The site on DndE, a DNA sulfur modification protein from Methanobrevibacter, poses a problem of mixed chemistry. Its largely helical surface intersperses aliphatic and aromatic side chains with glutamates and lysines, so a binder must cover nonpolar patches while accommodating the charges beside them. Every structure and every effect on binding described here is computed by a prediction model, not measured.

Target sequence: MAEGRRIYFDDEDEEKYNKLKTVKIFEKNKTNIDLFSLALIIGLKSGIRTPLGDSARGRVRESTINSSITKYLMMAIAVEEQGINVLANEDDYFKISEEYAKTGIGLLESKYVSEGSNLLDSMEMELVEFYDNKKIDQEE

Starting binder sequence: MSEEELSEELREEAEEDEEDIKKLAKEIRELAEEYLRERGVDEEELEEEFQRIMRRFRRKAIRYFLFNFLFN

Modelled complex:
């Protein structure tokens, strides 16, 4: 049996995940898949992908990924950027999201450590704007 | 407006998003399986349908994740 694709992040980023897991407001989001999903969203909003480094290795198991809707979110992001053909190569659609998440976990650590309340306020405003902004759906 | 009031206003929306996310994930799985099984056949039409479903899923999934992080 071949092991499925894992989610990769660097040793440096693993330290950020572990640090954020100890912060009180992330108490409900204690798993790597939860933080990865949030980092992915933050990174996607920034529009910046950061390539993984040489220490990157699998940190989230396939069974965890397959039981989460996060896999479908990664597929959706990749299809939007590269079209449906990206689905033929699993590594390709994981890599896009891993790179967004690398940007996002850095932003979470940096902004939360020094600007915790501002990060929460910004996320609340984004949620309200996302709810009110139907223009994203108009392209359908 | 307090965070409790904002949470209550958005909770019904988040519950609808959760149901929609589950349905859309099933559609995505089925379309992805169809694409992988029949690659090269009518990809343009499948592409448009997939993009539409993916945009709806992405919007709802992001909203749901943010709501849960902030209020649950």
């Amino acid at each position: 049996m071949a092991e499925g694709r894992r989610i990769y992040f660097d040793d440096e980023d693993e330290e950020k995940y572990n640090k954020l897991k100890t912060v009180k407001i992330f108490e409900k989001n204690k798993t790597n898949i939860d933080l990865f999903s949030l980092a992915l969203i933050i990174g996607l909003k920034s529009g910046i992908r950061t390539p993984l480094g040489d220490s990157a290795r699998g940190r989230v198991r396939e069974s965890t990924i397959n039981s989460s809707i996060t896999k479908y979110l990664m597929m959706a992001i990749a299809v939007e950027e590269q079209g449906i053909n990206v689905l033929a190569n699993e590594d390709d659609y994981f890599k896009i999201s891993e790179e967004y998440a690398k940007t996002g976990i850095g932003l979470l650590e940096s902004k939360y450590v020094s600007e915790g309340s501002n990060l929460l306020d910004s996320m609340e405003m984004e949620l309200v704007e996302f709810y009110d902004n139907k223009k994203i759906d108009q392209e359908e | 407006m307090s965070e409790e009031e904002l949470s209550e206003e958005l909770r019904e929306e988040a519950e609808e998003d959760e149901e929609d996310i589950k349905k859309l994930a099933k559609e995505i799985r089925e379309l992805a399986e169809e694409y992988l099984r029949e690659r090269g056949v009518d990809e343009e039409e499948l592409e448009e349908e997939f993009q539409r479903i993916m945009r709806r899923f992405r919007r709802k999934a992001i909203r749901y994740f943010l709501f849960n992080f902030l209020f649950n």

The starting binder is a 72-residue minibinder with two helices joined by a loop. Each design mutates the template, meaning the best design so far, and is compared with it. Mutations always refer to the binder.

## Design 1: E43M

In silico, the affinity of the E43M variant declines relative to the template. Glu43, in the binder's loop, only grazes target Asn85, and methionine likewise only grazes target Ile84. The mutation removes a charge without gaining substantial nonpolar packing, but these marginal contacts do not explain the decline.

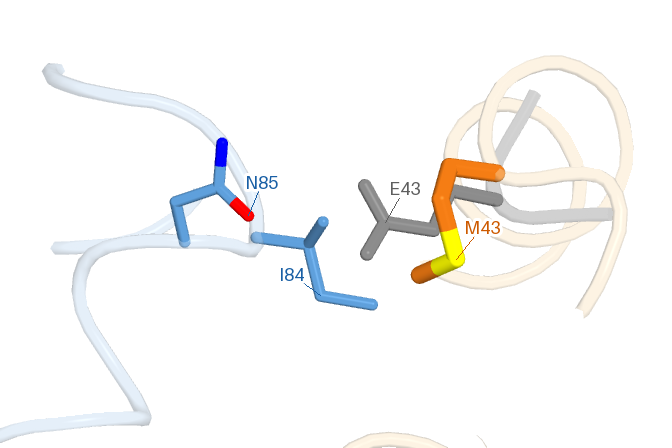
E43M near target Ile84 and Asn85, with the old side chain in gray, the new one in orange and target residues in blue. Each close-up shows one of several predicted models, with close polar atoms joined by dashes; the description keeps to bonds found in a majority of the models.

## Design 2: M1Q and K60Y

The predicted verdict on M1Q with K60Y is reduced binding. Neither residue at the binder's N-terminus holds a steady target contact. Lys60 in helix 2 has none either, and tyrosine merely brushes target Phe130 and Gln138, while binder Gln51 loses its packing on target Val79. The new ring appears to add little, although the two mutations cannot be separated.

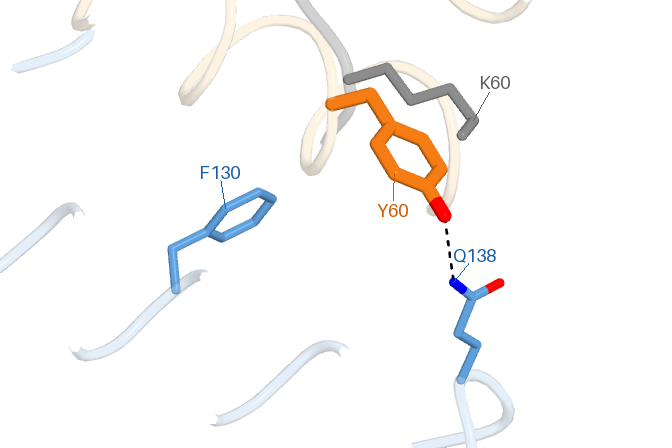
K60Y with target Phe130 and Gln138.

## Design 3: R29K

Modelled binding after R29K is about the same, and the template keeps arginine. Both residues pack on target Tyr72 from helix 1. Lysine retains the positive charge and a long aliphatic stem, which may be all this contact requires.

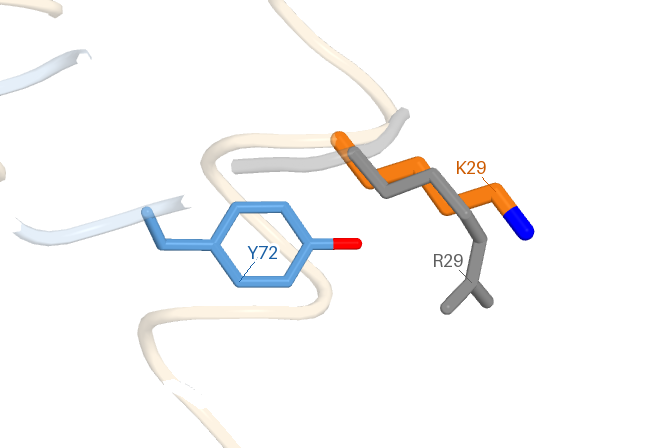
R29K beside target Tyr72.

## Design 4: I21F

I21F comes out with poorer predicted binding. Both side chains pack on target Ile69 from helix 1, but the surrounding contacts shift: binder Ala25 moves from target Tyr72 to Ile69, and binder Gln51 loses its packing on target Val79. The larger, rigid ring plausibly disturbs the seating of the helices.

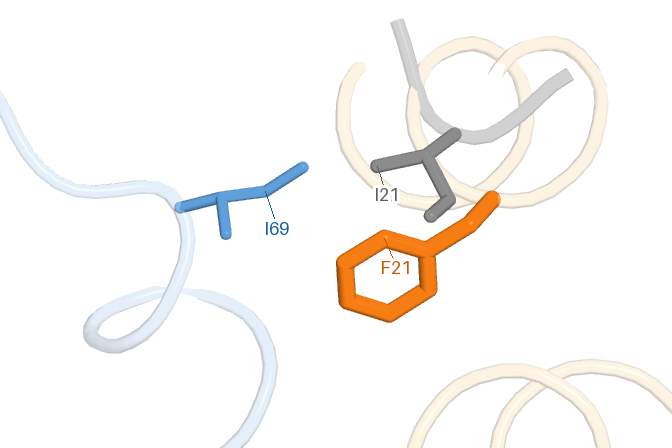
I21F beside target Ile69.

## Design 5: E47L and L70F

Adding E47L and L70F to the binder should make binding weaker. In the template's helix 2, Glu47 packs on target Gly83 and Ile84 and hydrogen-bonds to the Ile84 backbone, while Leu70 packs on target Met123 and Glu124. A leucine side chain cannot form that hydrogen bond, and phenylalanine needs more room. The model cannot place this variant reliably, however, so neither explanation can be checked.

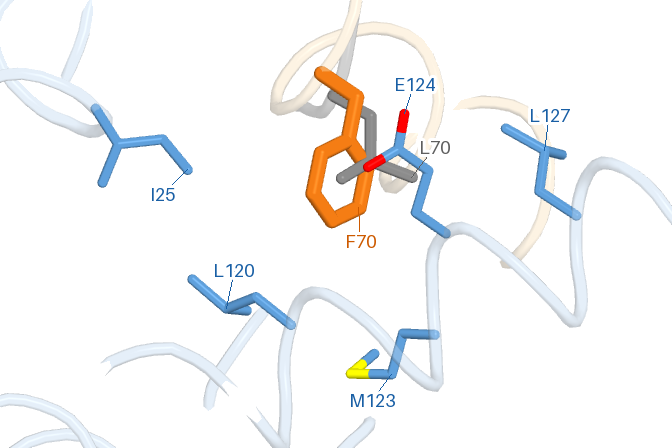
L70F with target Ile25, Leu120, Met123, Glu124 and Leu127.

## Design 6: F67L

Relative to the template, F67L probably binds worse in the model. Leucine retains the contact that Phe67 makes from helix 2 to target Leu127, but binder Leu10 loses its hold on that same residue, and binder Arg58 loses target Leu73. The broader aromatic ring may support a nonpolar cluster that brings both binder helices against Leu127.

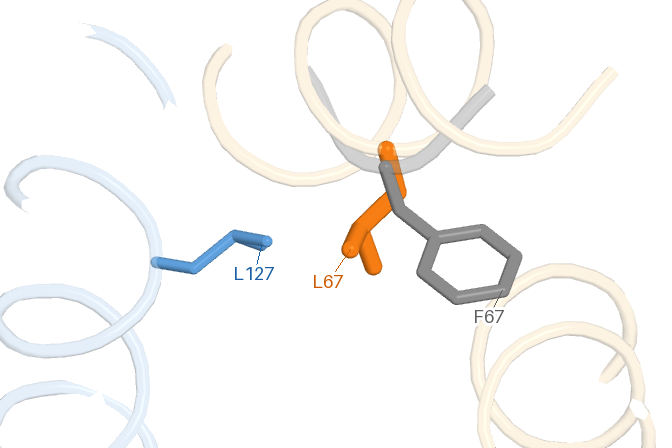
F67L beside target Leu127.

## Design 7: I21Y and E47M

The computed affinity of the I21Y and E47M variant falls below that of the template. Tyrosine puts a bulky ring where Ile21 meets target Ile69, and methionine removes the side-chain hydrogen bond to the backbone of target Ile84. The pose is too uncertain to assign new contacts. The result agrees with I21F, but either mutation could be responsible.

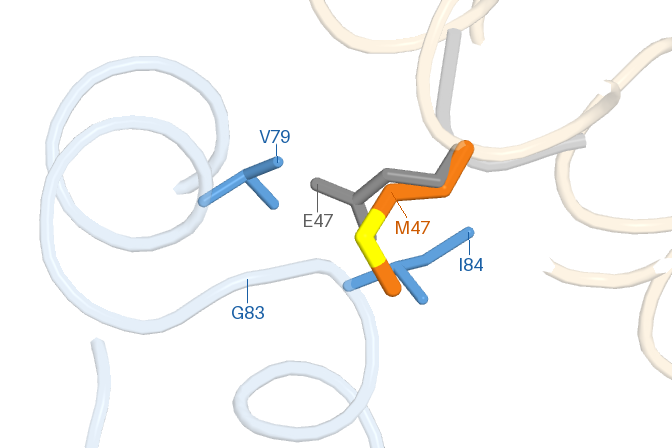
E47M with target Val79, Gly83 and Ile84.

## Design 8: L70K

For L70K, the model's verdict is reduced binding. Lysine forms salt bridges with target Asp121 and Glu124 but gives up the packing of leucine on target Met123. In helix 1, binder Leu10 and Glu13 also lose target Leu127 and Tyr131, respectively. Charge pairs are costly to desolvate, and here they apparently fail to repay the lost nonpolar contact.

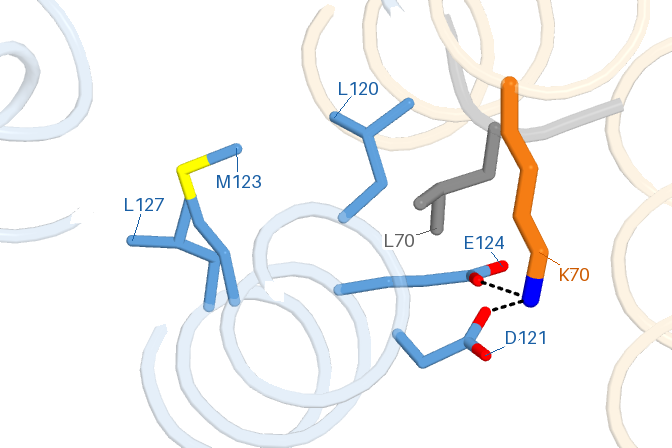
L70K with target Leu120, Asp121, Met123, Glu124 and Leu127.

## Design 9: R39K

Binding after R39K is predicted to be essentially unchanged, and the mutation is not retained. Arg39, in the binder's loop, packs on target Ala88, whereas lysine makes no lasting target contact. This peripheral interaction seems to contribute little.

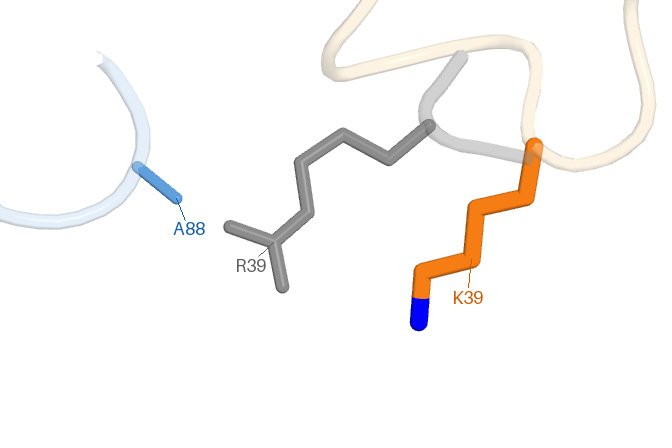
R39K near target Ala88.

## Design 10: A25L and F65D

The net computed effect of A25L with F65D is poorer binding. Leu25 packs on target Tyr72 as alanine does, but binder Ile28 and Arg29 lose that ring. In helix 2, Phe65 lies against target Ser37, Ile41, Ile69 and Leu73; aspartate hydrogen-bonds to Ser37 and packs only on Ile69. A small charged group in this mostly nonpolar pocket is a plausible liability, though the contribution of A25L is unresolved.

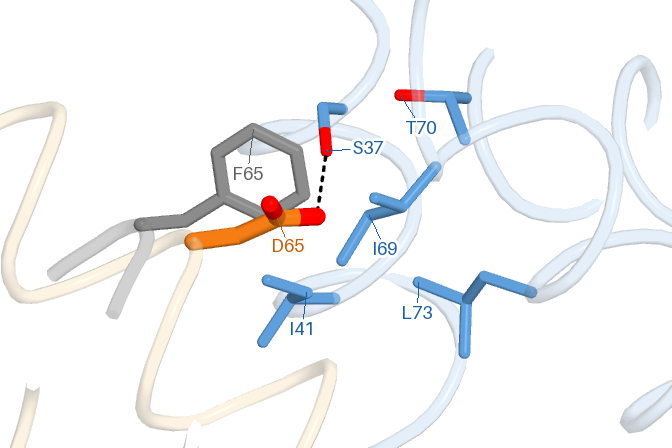
F65D with target Ser37, Ile41, Ile69, Thr70 and Leu73.

## Design 11: I21E

Introducing I21E is expected to make binding much weaker. The mutation replaces a nonpolar partner of target Ile69 with a carboxylate, and the model finds no dependable arrangement of the complex. Together with the aromatic variants, this suggests that position 21 suits a moderately sized aliphatic side chain, whether for target contact or for the binder's own fold.

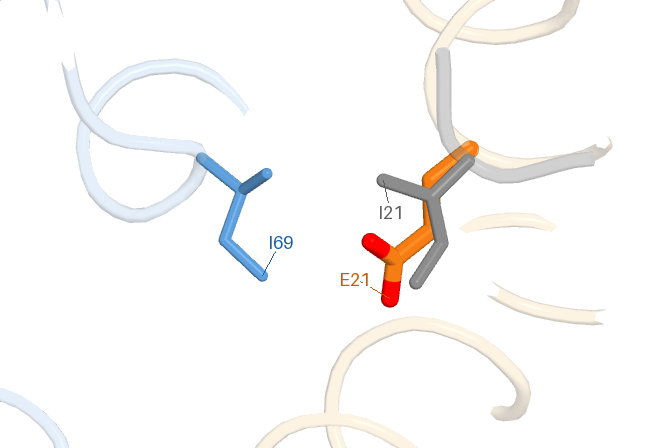
I21E with target Ile69.

## Design 12: E43D and F50R

Compared with the template, the modelled E43D and F50R variant probably binds worse. Aspartate loses the faint contact of Glu43 with target Asn85. Phe50 in helix 2 packs on target Ile84 and Leu87, whereas arginine keeps only Ile84, and binder Met54 loses target Met75. A positive charge on this hydrophobic patch may be unfavorable, but neither mutation is tested alone.

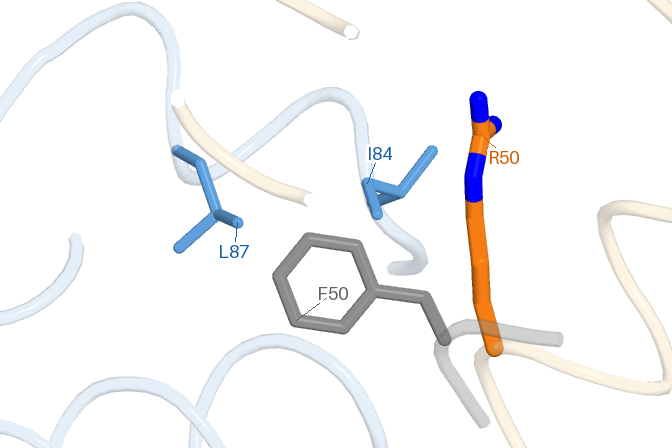
F50R with target Ile84 and Leu87.

## Design 13: Q51E and R58A

In silico, affinity declines with Q51E and R58A. Both lie in helix 2. Gln51 packs on target Val79 and hydrogen-bonds to its backbone; glutamate lacks the amide donor and makes only glancing contact. Arg58 packs on target Leu44 and Leu73 and forms a salt bridge with Glu80, whereas alanine scarcely reaches Leu73. Each mutation removes both polar and nonpolar interactions, so either could account for the result.

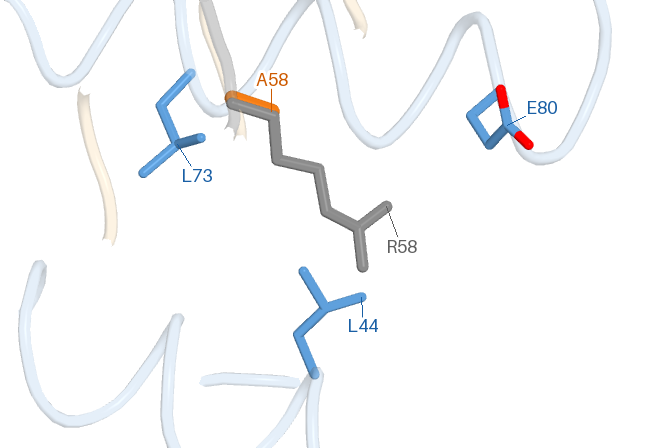
R58A with target Leu44, Leu73 and Glu80.

## Design 14: L6Y and F71A

The computed verdict on L6Y with F71A is reduced binding. Leu6 in helix 1 packs on target Val128, and Phe71 in helix 2 on target Leu127; neither replacement keeps a steady target contact. Binder Leu10 also loses Leu127. As with F67L, the decline may reflect a looser nonpolar cluster at this end of the binder, although the share of each mutation is unknown.

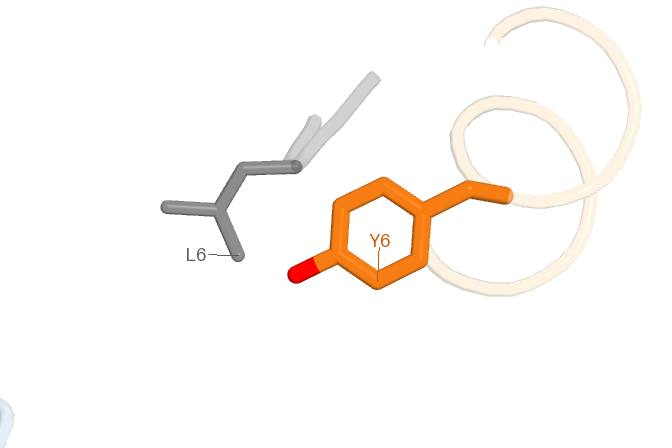
L6Y, with the old binder laid onto the new pose and no target residue close enough to be drawn.

## Design 15: A25I

Predicted binding after A25I is stronger, and this design becomes the template. Isoleucine keeps the contact with target Tyr72 and offers the ring more nonpolar surface than alanine, which may fill spare room. The interface also adjusts: binder Glu9 gains a hydrogen bond to target Tyr131, binder Ile21 leaves target Ile69, and binder Phe65 trades target Ile69 and Leu73 for Asp34 and Leu38. The gain may therefore not be purely local. Leucine at position 25 appears only alongside F65D, so the two isomers cannot be compared directly.

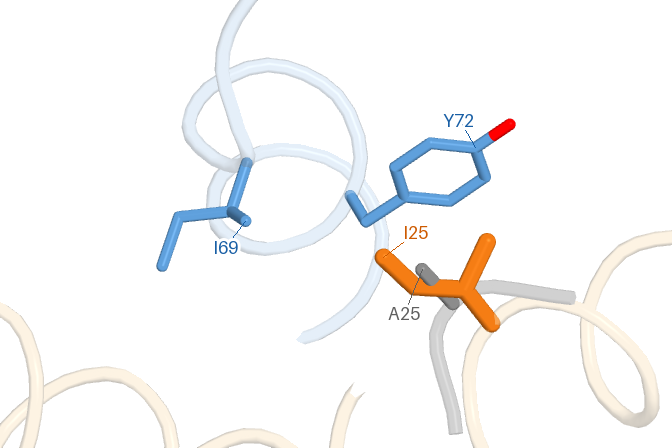
A25I with target Ile69 and Tyr72.

## Design 16: R58M and I62L

Overall, R58M with I62L gives poorer modelled binding than the new template. Methionine packs on target Leu73, Ala76 and Ile77 but gives up Leu44 and the salt bridge with Glu80. One helical turn away, Leu62 keeps the contacts of isoleucine with target Ile41 and Phe130 but loses Leu73. As in the design containing R58A, the lost charge pair may matter, but a second mutation again obscures its role.

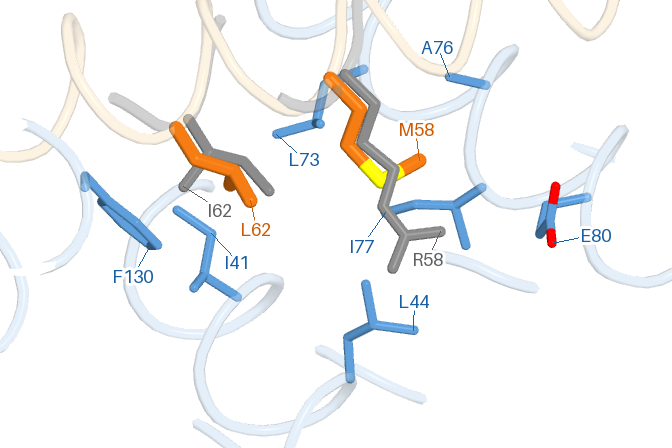
R58M and I62L with target Ile41, Leu44, Leu73, Ala76, Ile77, Glu80 and Phe130.

## Design 17: I28L

Adding I28L should weaken binding, according to the model. Ile28 packs on target Tyr72 from helix 1, whereas leucine has no stable target contact. Binder Leu46 and Phe57 also lose target Ile84 and Leu73, respectively. Because the isomers are alike in size and hydrophobicity, the position of the branch probably determines the fit.

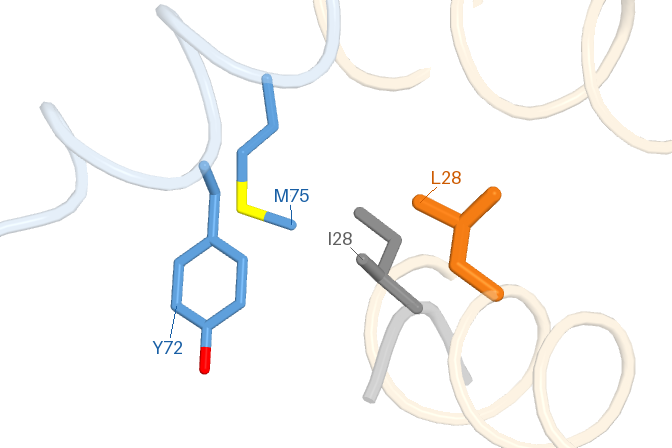
I28L with target Tyr72 and Met75.

## Design 18: M1Q and F50L

Relative to the template, M1Q with F50L probably binds better in silico, and both mutations are carried forward. Position 1 again has no steady target contact. Leu50 keeps target Ile84 but loses Leu87, and binder Glu47 loses its hydrogen bond to the Ile84 backbone. In exchange, binder Leu36 and Arg39 gain target Ala88, and binder Ile25 gains target Ile69.

A smaller side chain that, unlike arginine, remains nonpolar may let the helices settle differently. Its location makes F50L the likelier cause, but no design isolates it.

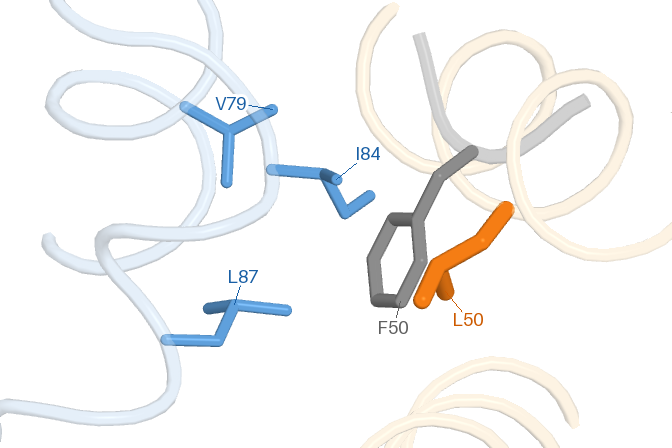
F50L with target Val79, Ile84 and Leu87.

## The final design and the requirements of the site

The best design combines M1Q, A25I and F50L. Its modelled interface is confident, and its predicted binding is far better than that of the starting binder.

Final binder sequence: QSEEELSEELREEAEEDEEDIKKLIKEIRELAEEYLRERGVDEEELEEELQRIMRRFRRKAIRYFLFNFLFN

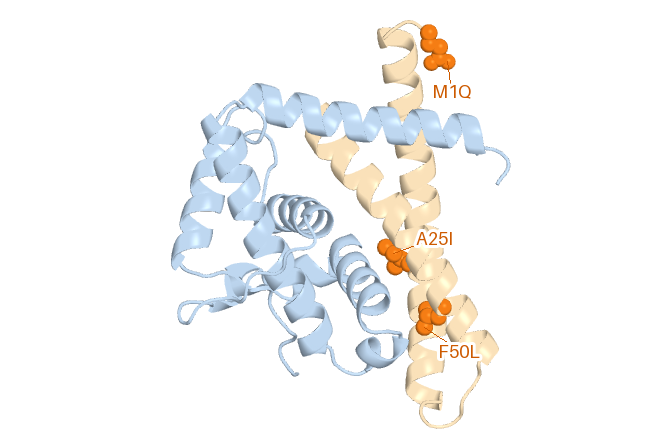
The final complex, with the target in pale blue, the binder in pale orange and the side chains that differ from the start as orange spheres.

The predictions favor closely fitted nonpolar side chains along both helices. In helix 1, they favor isoleucine at binder positions 21, 25 and 28, against target Ile69 and Tyr72. In helix 2, the best design places Leu50 on target Ile84, Met54 over target Met75, Ala76, Val79 and Leu87, and Phe65 in the pocket lined by target Ile41, Ile69 and Leu73. Binder Leu10, Phe67, Leu70 and Phe71 cluster on target Leu127, with an aromatic ring preferred to leucine at position 67. Binder Phe57 and Phe69 add further aromatic packing, although neither is varied here.

Polar residues border these patches, and their individual value is less certain. Designs that replace binder Glu47, Gln51 or Arg58 are predicted to bind worse, but always carry a second mutation. The final model also lacks the original polar bonds of these residues, and binder Arg55 pairs with target Glu80 instead. Lysine and arginine appear interchangeable at binder positions 29 and 39.

The predictions argue against charge at binder positions 21 and 70, even where it creates salt bridges, and more tentatively at 50 and 65. They also disfavor an aromatic ring at position 21 and leucine at 28, where hydrophobicity alone does not appear to compensate for a change in shape.